Mutating a helical minibinder against an actinomycete transcriptional regulator

The starting design was a 73-residue minibinder that laid its second and third helices against a helical surface of a transcriptional regulator from Actinomycetes. The structures and effects described here came from a prediction model, so real binding may differ.

Target sequence: MNPTLPHRPPESAGAVTAEDEASARAVLNRLRRAQGQLSGVIAMVEEGRDCRDVVTQLAAVSRALDRAGFKIIAGRMRECATITEDGGTPAMSEAELEKLFLTLA

Starting binder sequence: DEEILKRLEELKEENAIAAEEFPNDLKAYWRSQAEFVLELFRMLKETDDEEVKKKIFKEIMKILDGYDKYIDQ

Predicted starting complex, target first:
């Protein structure tokens, strides 16, 4: 058994590459980091820590989540551009990408 | 198409300024750069000239590379 990165059979569109898997892992690492930071904020509130410290840490969590979300959308934009250059039809249109952007903006 | 090439050069000049405008404001930077990428996608669909499309694609990828650098810092 060769345990490797999550593997999906090739499909007619959106075949998974090593670069796609690395990009997904980077997003997960950012999300897990934000999760750990949020757990820290929860503990600070439970301990009754100074609100200035709590808000400072919460702002850091918010920034970490923003970075994760923007990385997700940038990855979809890159995928769309690559598929379009290759003459294919991307899974997400420009309008759908704009909608995702507005969701996180 | 010559009109699209002119627009592309205008966008490249605008982006050169915009890419440096928000060194410490992630959301403003993202908003600025995403708008450039979305406009370039629209321009890609408005031309059949393969050389023009290659130039537009190159600019899209350049902007996305800048995203990655900014987001990762």
């Amino acid at each position: 058994m060769n345990p490797t990165l999550p593997h999906r059979p090739p499909e007619s569109a959106g075949a998974v590459t090593a670069e796609d898997e690395a990009s997904a892992r980077a997003v997960l690492n950012r999300l897990r980091r934000a999760q750990g930071q949020l757990s820290g904020v929860i503990a600070m509130v439970e301990e009754g820590r100074d609100c200035r410290d709590v808000v400072t840490q919460l702002a850091a969590v918010s920034r970490a989540l923003d970075r994760a979300g923007f990385k997700i959308i940038a990855g979809r934009m890159r995928e769309c551009a690559t598929i379009t250059e290759d003459g294919g039809t991307p899974a997400m249109s420009e309008a759908e990408l704009e909608k995702l952007f507005l969701t996180l903006a | 198409d010559e009109e699209i090439l002119k627009r592309l050069e205008e966008l490249k000049e605008e982006n050169a300024i915009a890419a440096e405008e928000f060194p410490n404001d992630l959301k403003a930077y993202w908003r600025s750069q995403a708008e450039f990428v979305l406009e370039l996608f629209r321009m890609l669909k408005e031309t059949d000239d393969e050389e023009v499309k290659k130039k537009i694609f190159k600019e899209i990828m350049k902007i996305l590379d800048g995203y990655d650098k900014y987001i990762d810092q």

The middle of the interface was hydrophobic, with binder residues W30, L38, F41 and L64 among those covering a patch around the target's F70, M77, A81 and F101. Beside it, the binder's D65, D68 and D72 formed salt bridges with a basic strip made of the target's R30, K71 and R78. Each round compared one mutation with the parent, meaning the best design up to that point.

Round 1 was I to V at position 60, on the binder's third helix, where the isoleucine only grazed the target's A81. In the prediction, the variant looked like neither a better nor a worse binder than the parent, and it was not kept. Valine grazed A81 too, so the missing carbon had probably contributed little.

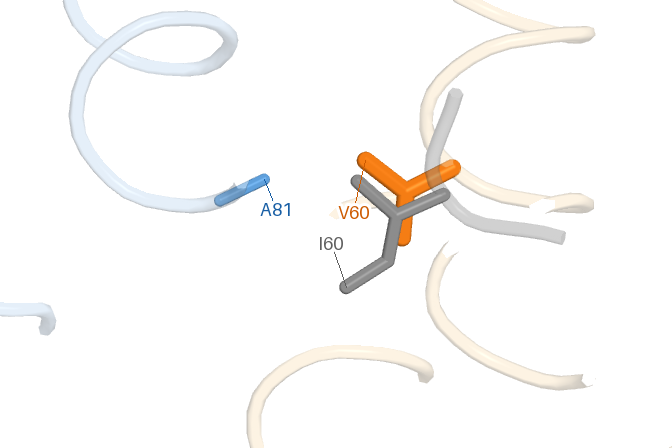
I to V at position 60 beside target A81, with the old side chain in gray, the new one in orange and the target residue in blue. Each close-up shows one of several predicted models, with close polar atoms joined by dashes; a bond that most other predictions lack is treated as absent in the text.

Round 2 was L to P at position 26, on the second helix, where leucine rested against the target's D66, R67 and F70. For predicted binding, the result was a loss relative to the parent, which stayed. The variant could not be placed reliably on the target. Proline lacks a backbone amide hydrogen and restricts the chain, so it may have disturbed the helix as well as the local packing.

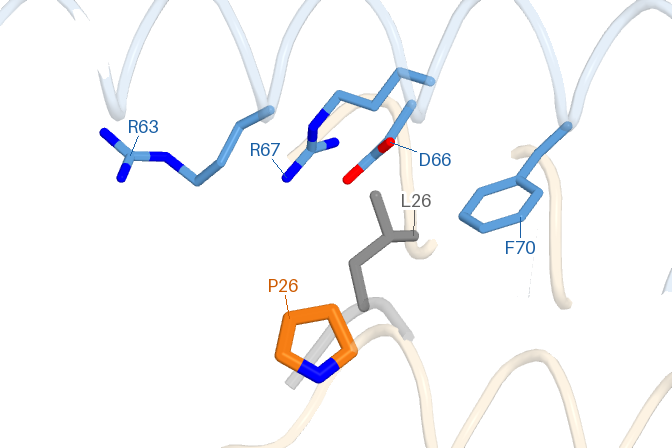
L to P at position 26, with target R63, D66, R67 and F70.

Round 3 was L to Y at position 64. This third-helix leucine lay against the target's M77 and R78, with a backbone hydrogen bond to R78. There was reason to expect weaker binding, and the mutation was dropped. No trustworthy bound arrangement emerged, so it is only a guess that the rigid ring was too large for this central spot.

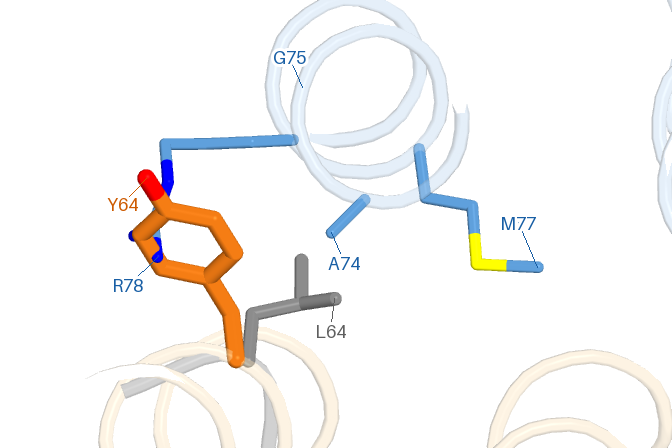
L to Y at position 64, with the variant overlaid on the parent's pose and target A74, G75, M77 and R78 drawn.

Round 4 was V to I at position 37, where the second-helix valine touched the target's M77. The predicted consequence was preserved binding, so the parent stayed. Isoleucine met the same methionine, suggesting there was room for an extra carbon but little to gain from it.

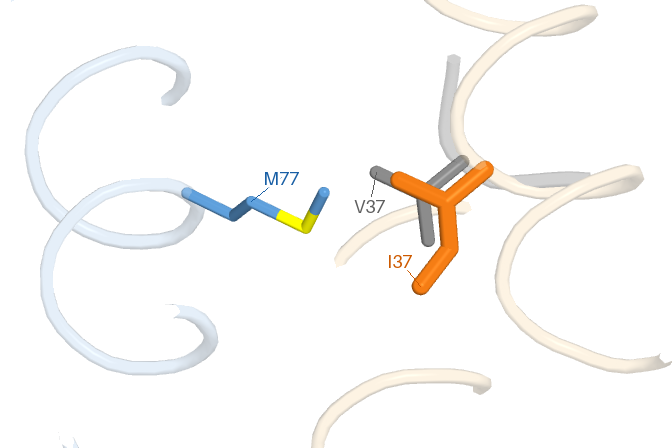
V to I at position 37, with target M77.

Round 5 was W to F at position 30, on the second helix, where tryptophan sat against the target's F70, I73 and F101. The modelled variant looked like a better binder and became the parent. Phenylalanine kept those partners and added the target's A105. Elsewhere, binder Y67 came against target F70 and hydrogen bonded to its backbone. The smaller ring probably let the surfaces settle together more closely while keeping the aromatic packing.

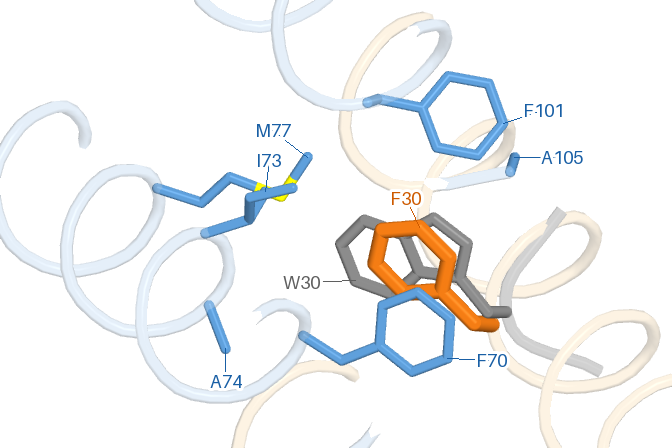
W to F at position 30, with target F70, I73, A74, M77, F101 and A105.

Round 6 was L to F at position 26, replacing the leucine that lay on the target's D66, R67 and F70. Computed binding showed a loss against the parent, and leucine was retained. Phenylalanine still met the target's R67 and F70 but exchanged D66 for R63. That exchange alone did not explain the loss, though a broad, flat ring may have fitted here less well than an aliphatic side chain.

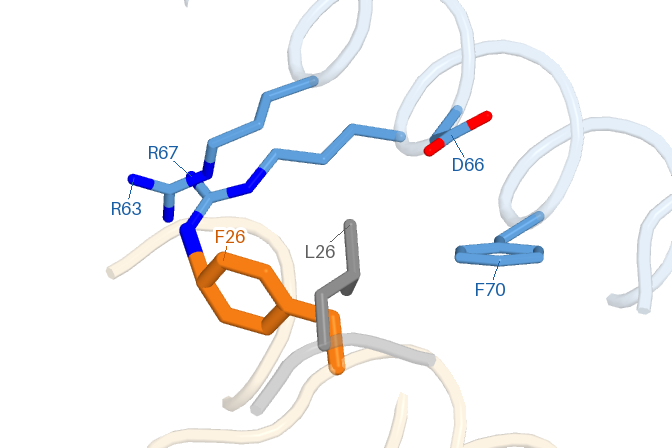
L to F at position 26, with target R63, D66, R67 and F70.

Round 7 was I to R at position 71. Near the end of the third helix, this isoleucine nestled among the target's R67, F70 and K71, with backbone hydrogen bonds to target R30 and R67. There was reason to expect much weaker binding, and the parent stayed. Arginine kept only the backbone bond to R67. Binder L26 and R31 also lost touch with target D66 and F101, respectively, and binder Y67 lost its hydrogen bond. The likely cause was trading hydrophobic packing for a positive charge beside an already basic surface.

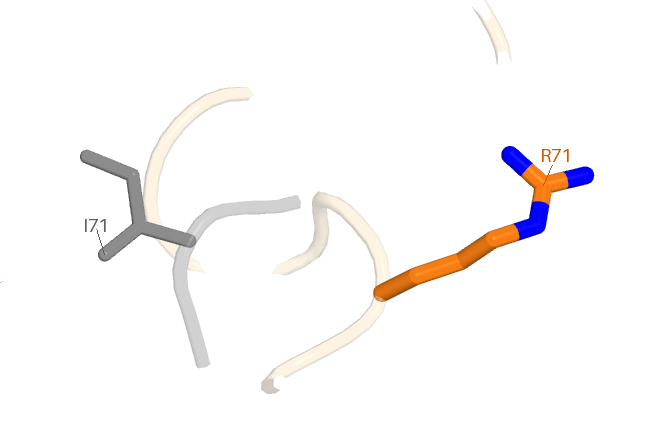
I to R at position 71, with the parent overlaid on the variant's pose and no target residue near enough to draw.

Round 8 was L to I at position 26, again changing the leucine against the target's D66, R67 and F70. The expected consequence was about the same binding, and the mutation was not carried forward. Isoleucine touched R67 and F70 but not D66. That contact therefore seemed dispensable, provided the side chain stayed aliphatic and similar in size.

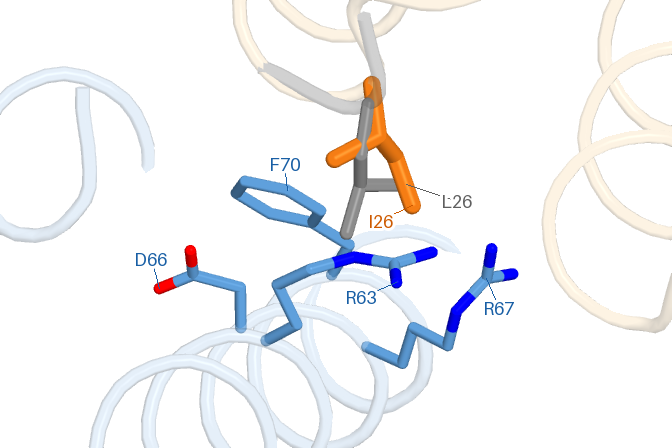
L to I at position 26, with target R63, D66, R67 and F70.

Round 9 was D to Y at position 68, where the third-helix aspartate formed salt bridges with the target's K71 and R78. The variant looked like a worse binder in the prediction and was set aside. Tyrosine leaned on the target's A74 and R78 and hydrogen bonded to the backbone of its G75. Binder R42 gained a salt bridge with target E98, while binder L64 lost its backbone bond to R78. The new contacts apparently did not make up for removing a negative charge from between basic residues.

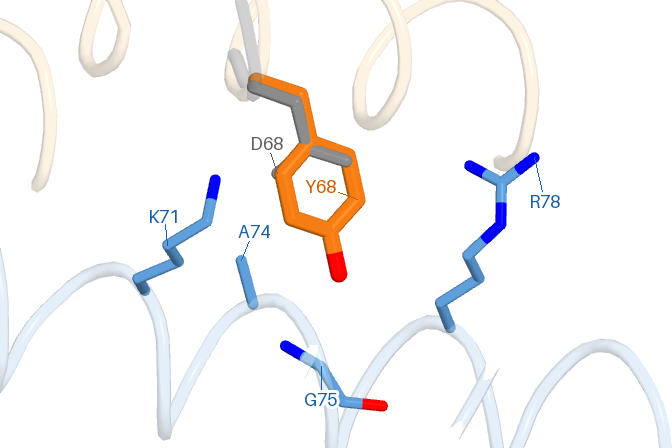
D to Y at position 68, with target K71, A74, G75 and R78.

Round 10 was F to I at position 41, on the second helix. In this parent, the phenylalanine contacted the target's M77, C80, A81 and L97. For predicted binding, the result was a large gain, and the variant became the parent, now carrying F30 and I41. Isoleucine sat against the target's C80, A81 and E94. Binder L44 reached target T84 and E85, and binder L38 reached target F101, although binder L26 and F57 let go of target D66 and T84, respectively. The bulky ring may have been propping the helix away from the target, so that a smaller residue let its neighbours engage.

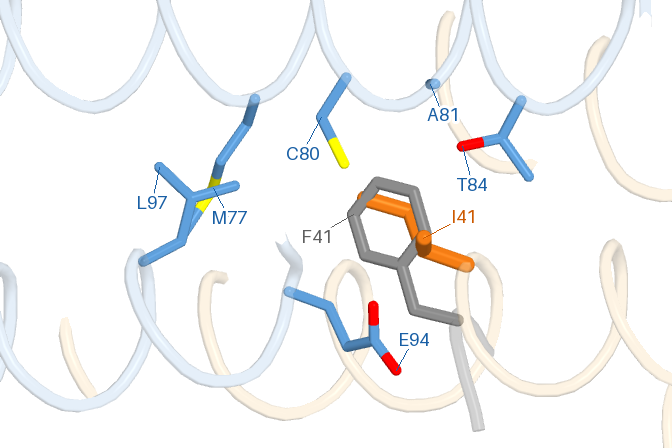
F to I at position 41, with target M77, C80, A81, T84, E94 and L97.

Round 11 was D to E at position 68, lengthening the acid that paired with the target's K71 and R78. There was reason to expect neither stronger nor weaker binding, so aspartate stayed. Glutamate kept the salt bridge to R78, lost the one to K71 and touched target A74. Taken with the tyrosine result, this suggested that a negative charge near R78 mattered more than the exact length of the side chain.

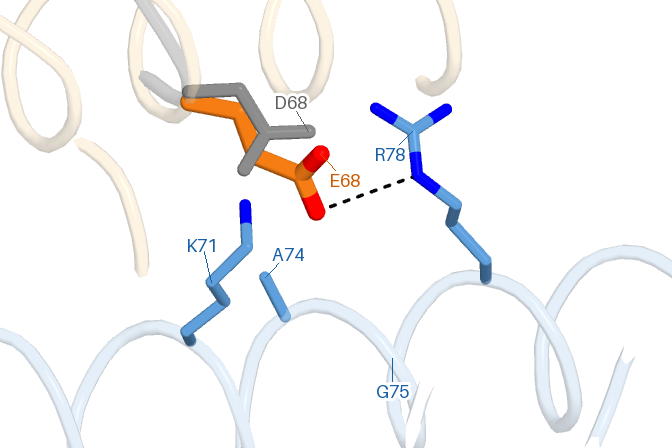
D to E at position 68, with target K71, A74, G75 and R78.

Round 12 was E to D at position 35, where the second-helix glutamate lay against the target's F101. The modelled consequence was preserved binding, with no change of parent. Aspartate no longer rested on F101 and sat near the like-charged target E98, while binder F30 lost contact with target A105. These changes sounded unfavourable but were apparently too minor to matter.

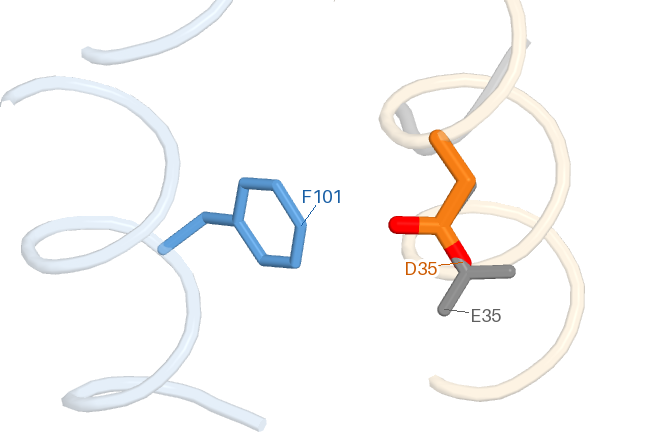
E to D at position 35, with target F101.

Round 13 was F to Q at position 57, on the third helix, where the ring covered the target's A81, T82 and E85. As modelled, the variant looked like a far worse binder than the parent and was dropped. Glutamine hydrogen bonded to E85 and to the backbone of A81, but binder I41 lost A81, and binder L44 lost target T84 and E85. The ring probably supported that whole patch of packing, and hydrogen bonds that must compete with water were a poor substitute.

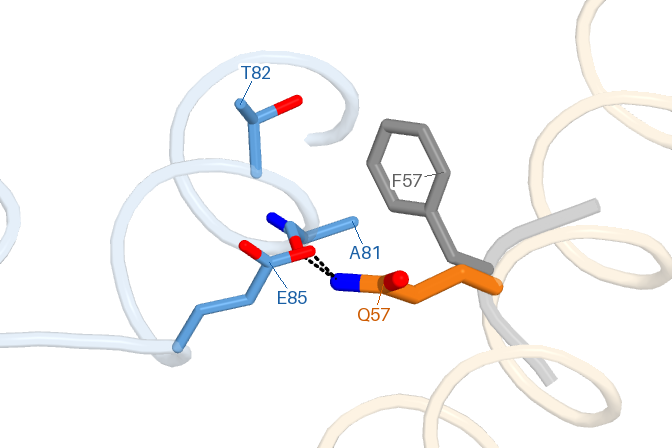
F to Q at position 57, with target A81, T82 and E85.

Round 14 was K to S at position 45. This second-helix lysine touched the target's T84 and E94 and formed a salt bridge with the latter. Predicted binding came out level with the parent, which was kept. Serine only brushed T84, but binder R42 took up a salt bridge with E94, which may have compensated.

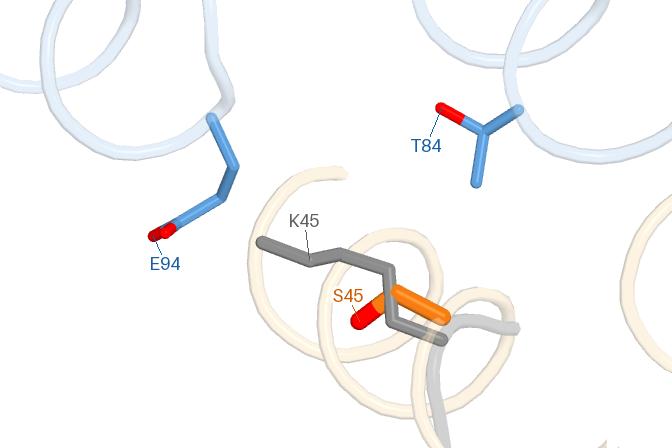
K to S at position 45, with target T84 and E94.

Round 15 was K to E at position 6, on the first helix, where lysine had no consistent contact with the target. Binding was expected to be neither stronger nor weaker, and the parent stayed. Glutamate found no lasting partner either, so the charge reversal was presumably too far from the interface to be felt.

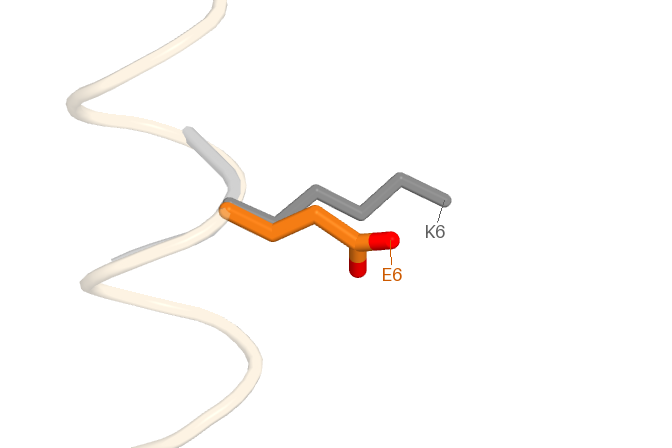
K to E at position 6, with no target residue near enough to draw.

Round 16 was M to Y at position 61, where the third-helix methionine lay along the target's R78. The predicted consequence was greatly weakened binding, so methionine was retained. Tyrosine instead met the target's A81 and E85, hydrogen bonding to E85. Binder R42 gained a salt bridge with target E94 and binder F57 touched target T84, but binder I41 lost A81 and binder L44 lost T84 and E85. The same losses had accompanied glutamine at position 57, suggesting that the tyrosine had crowded an important patch.

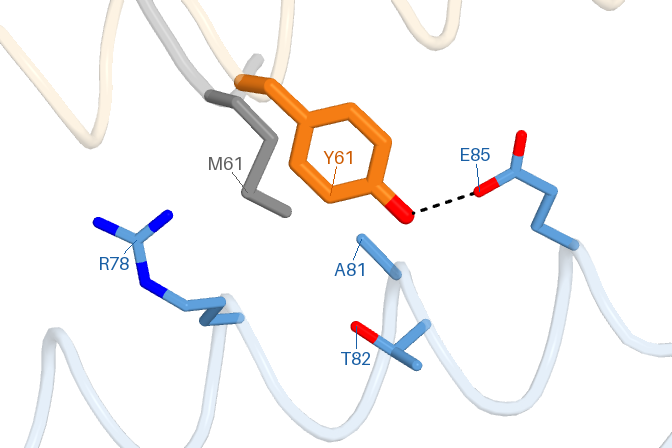
M to Y at position 61, with target R78, A81, T82 and E85.

Round 17 was Y to L at position 67. This third-helix tyrosine touched the target's A74 and hydrogen bonded to the backbone of its F70. The variant looked like a better binder in the prediction and became the parent. Leucine itself only skimmed the target's M77. Binder F30 gained M77 and lost target A105, and binder K45 stopped packing against target E94 while keeping its salt bridge. The contacts did not clearly explain the gain, though removing a bulky ring may have let the core fit more comfortably.

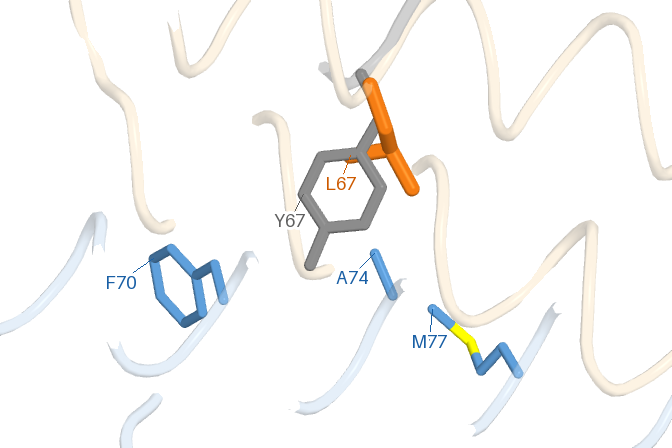
Y to L at position 67, with target F70, A74 and M77.

That variant was the best overall, combining W to F at position 30, F to I at position 41 and Y to L at position 67. It was predicted to bind far better than the start, and its interface was modelled with confidence.

Final binder sequence: DEEILKRLEELKEENAIAAEEFPNDLKAYFRSQAEFVLELIRMLKETDDEEVKKKIFKEIMKILDGLDKYIDQ

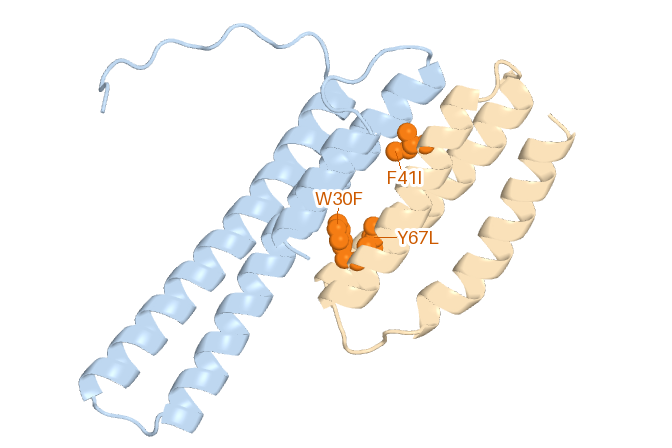
The whole final complex, with the target in pale blue, the binder in pale orange and the side chains that differ from the start as orange spheres.

For this target, the predictions favoured a hydrophobic core without excess bulk. On the binder, that meant phenylalanine at 30 against the target's F70, I73, M77 and F101, isoleucine at 41 against its C80 and A81, and leucines at 64 and 67. Leucine or isoleucine suited binder position 26. Around the target's A81, T84 and E85, the predictions favoured keeping the packing made by binder I41, L44 and F57, with flexible M61 alongside. Along the target's basic strip, they favoured an acid at binder position 68 and hydrophobic isoleucine at 71.

Binder positions 6, 35, 37, 45 and 60 tolerated the mutations tried. The predictions argued against proline or phenylalanine at 26 and tyrosine at 64 or 68, and most strongly against glutamine at 57, tyrosine at 61 and arginine at 71.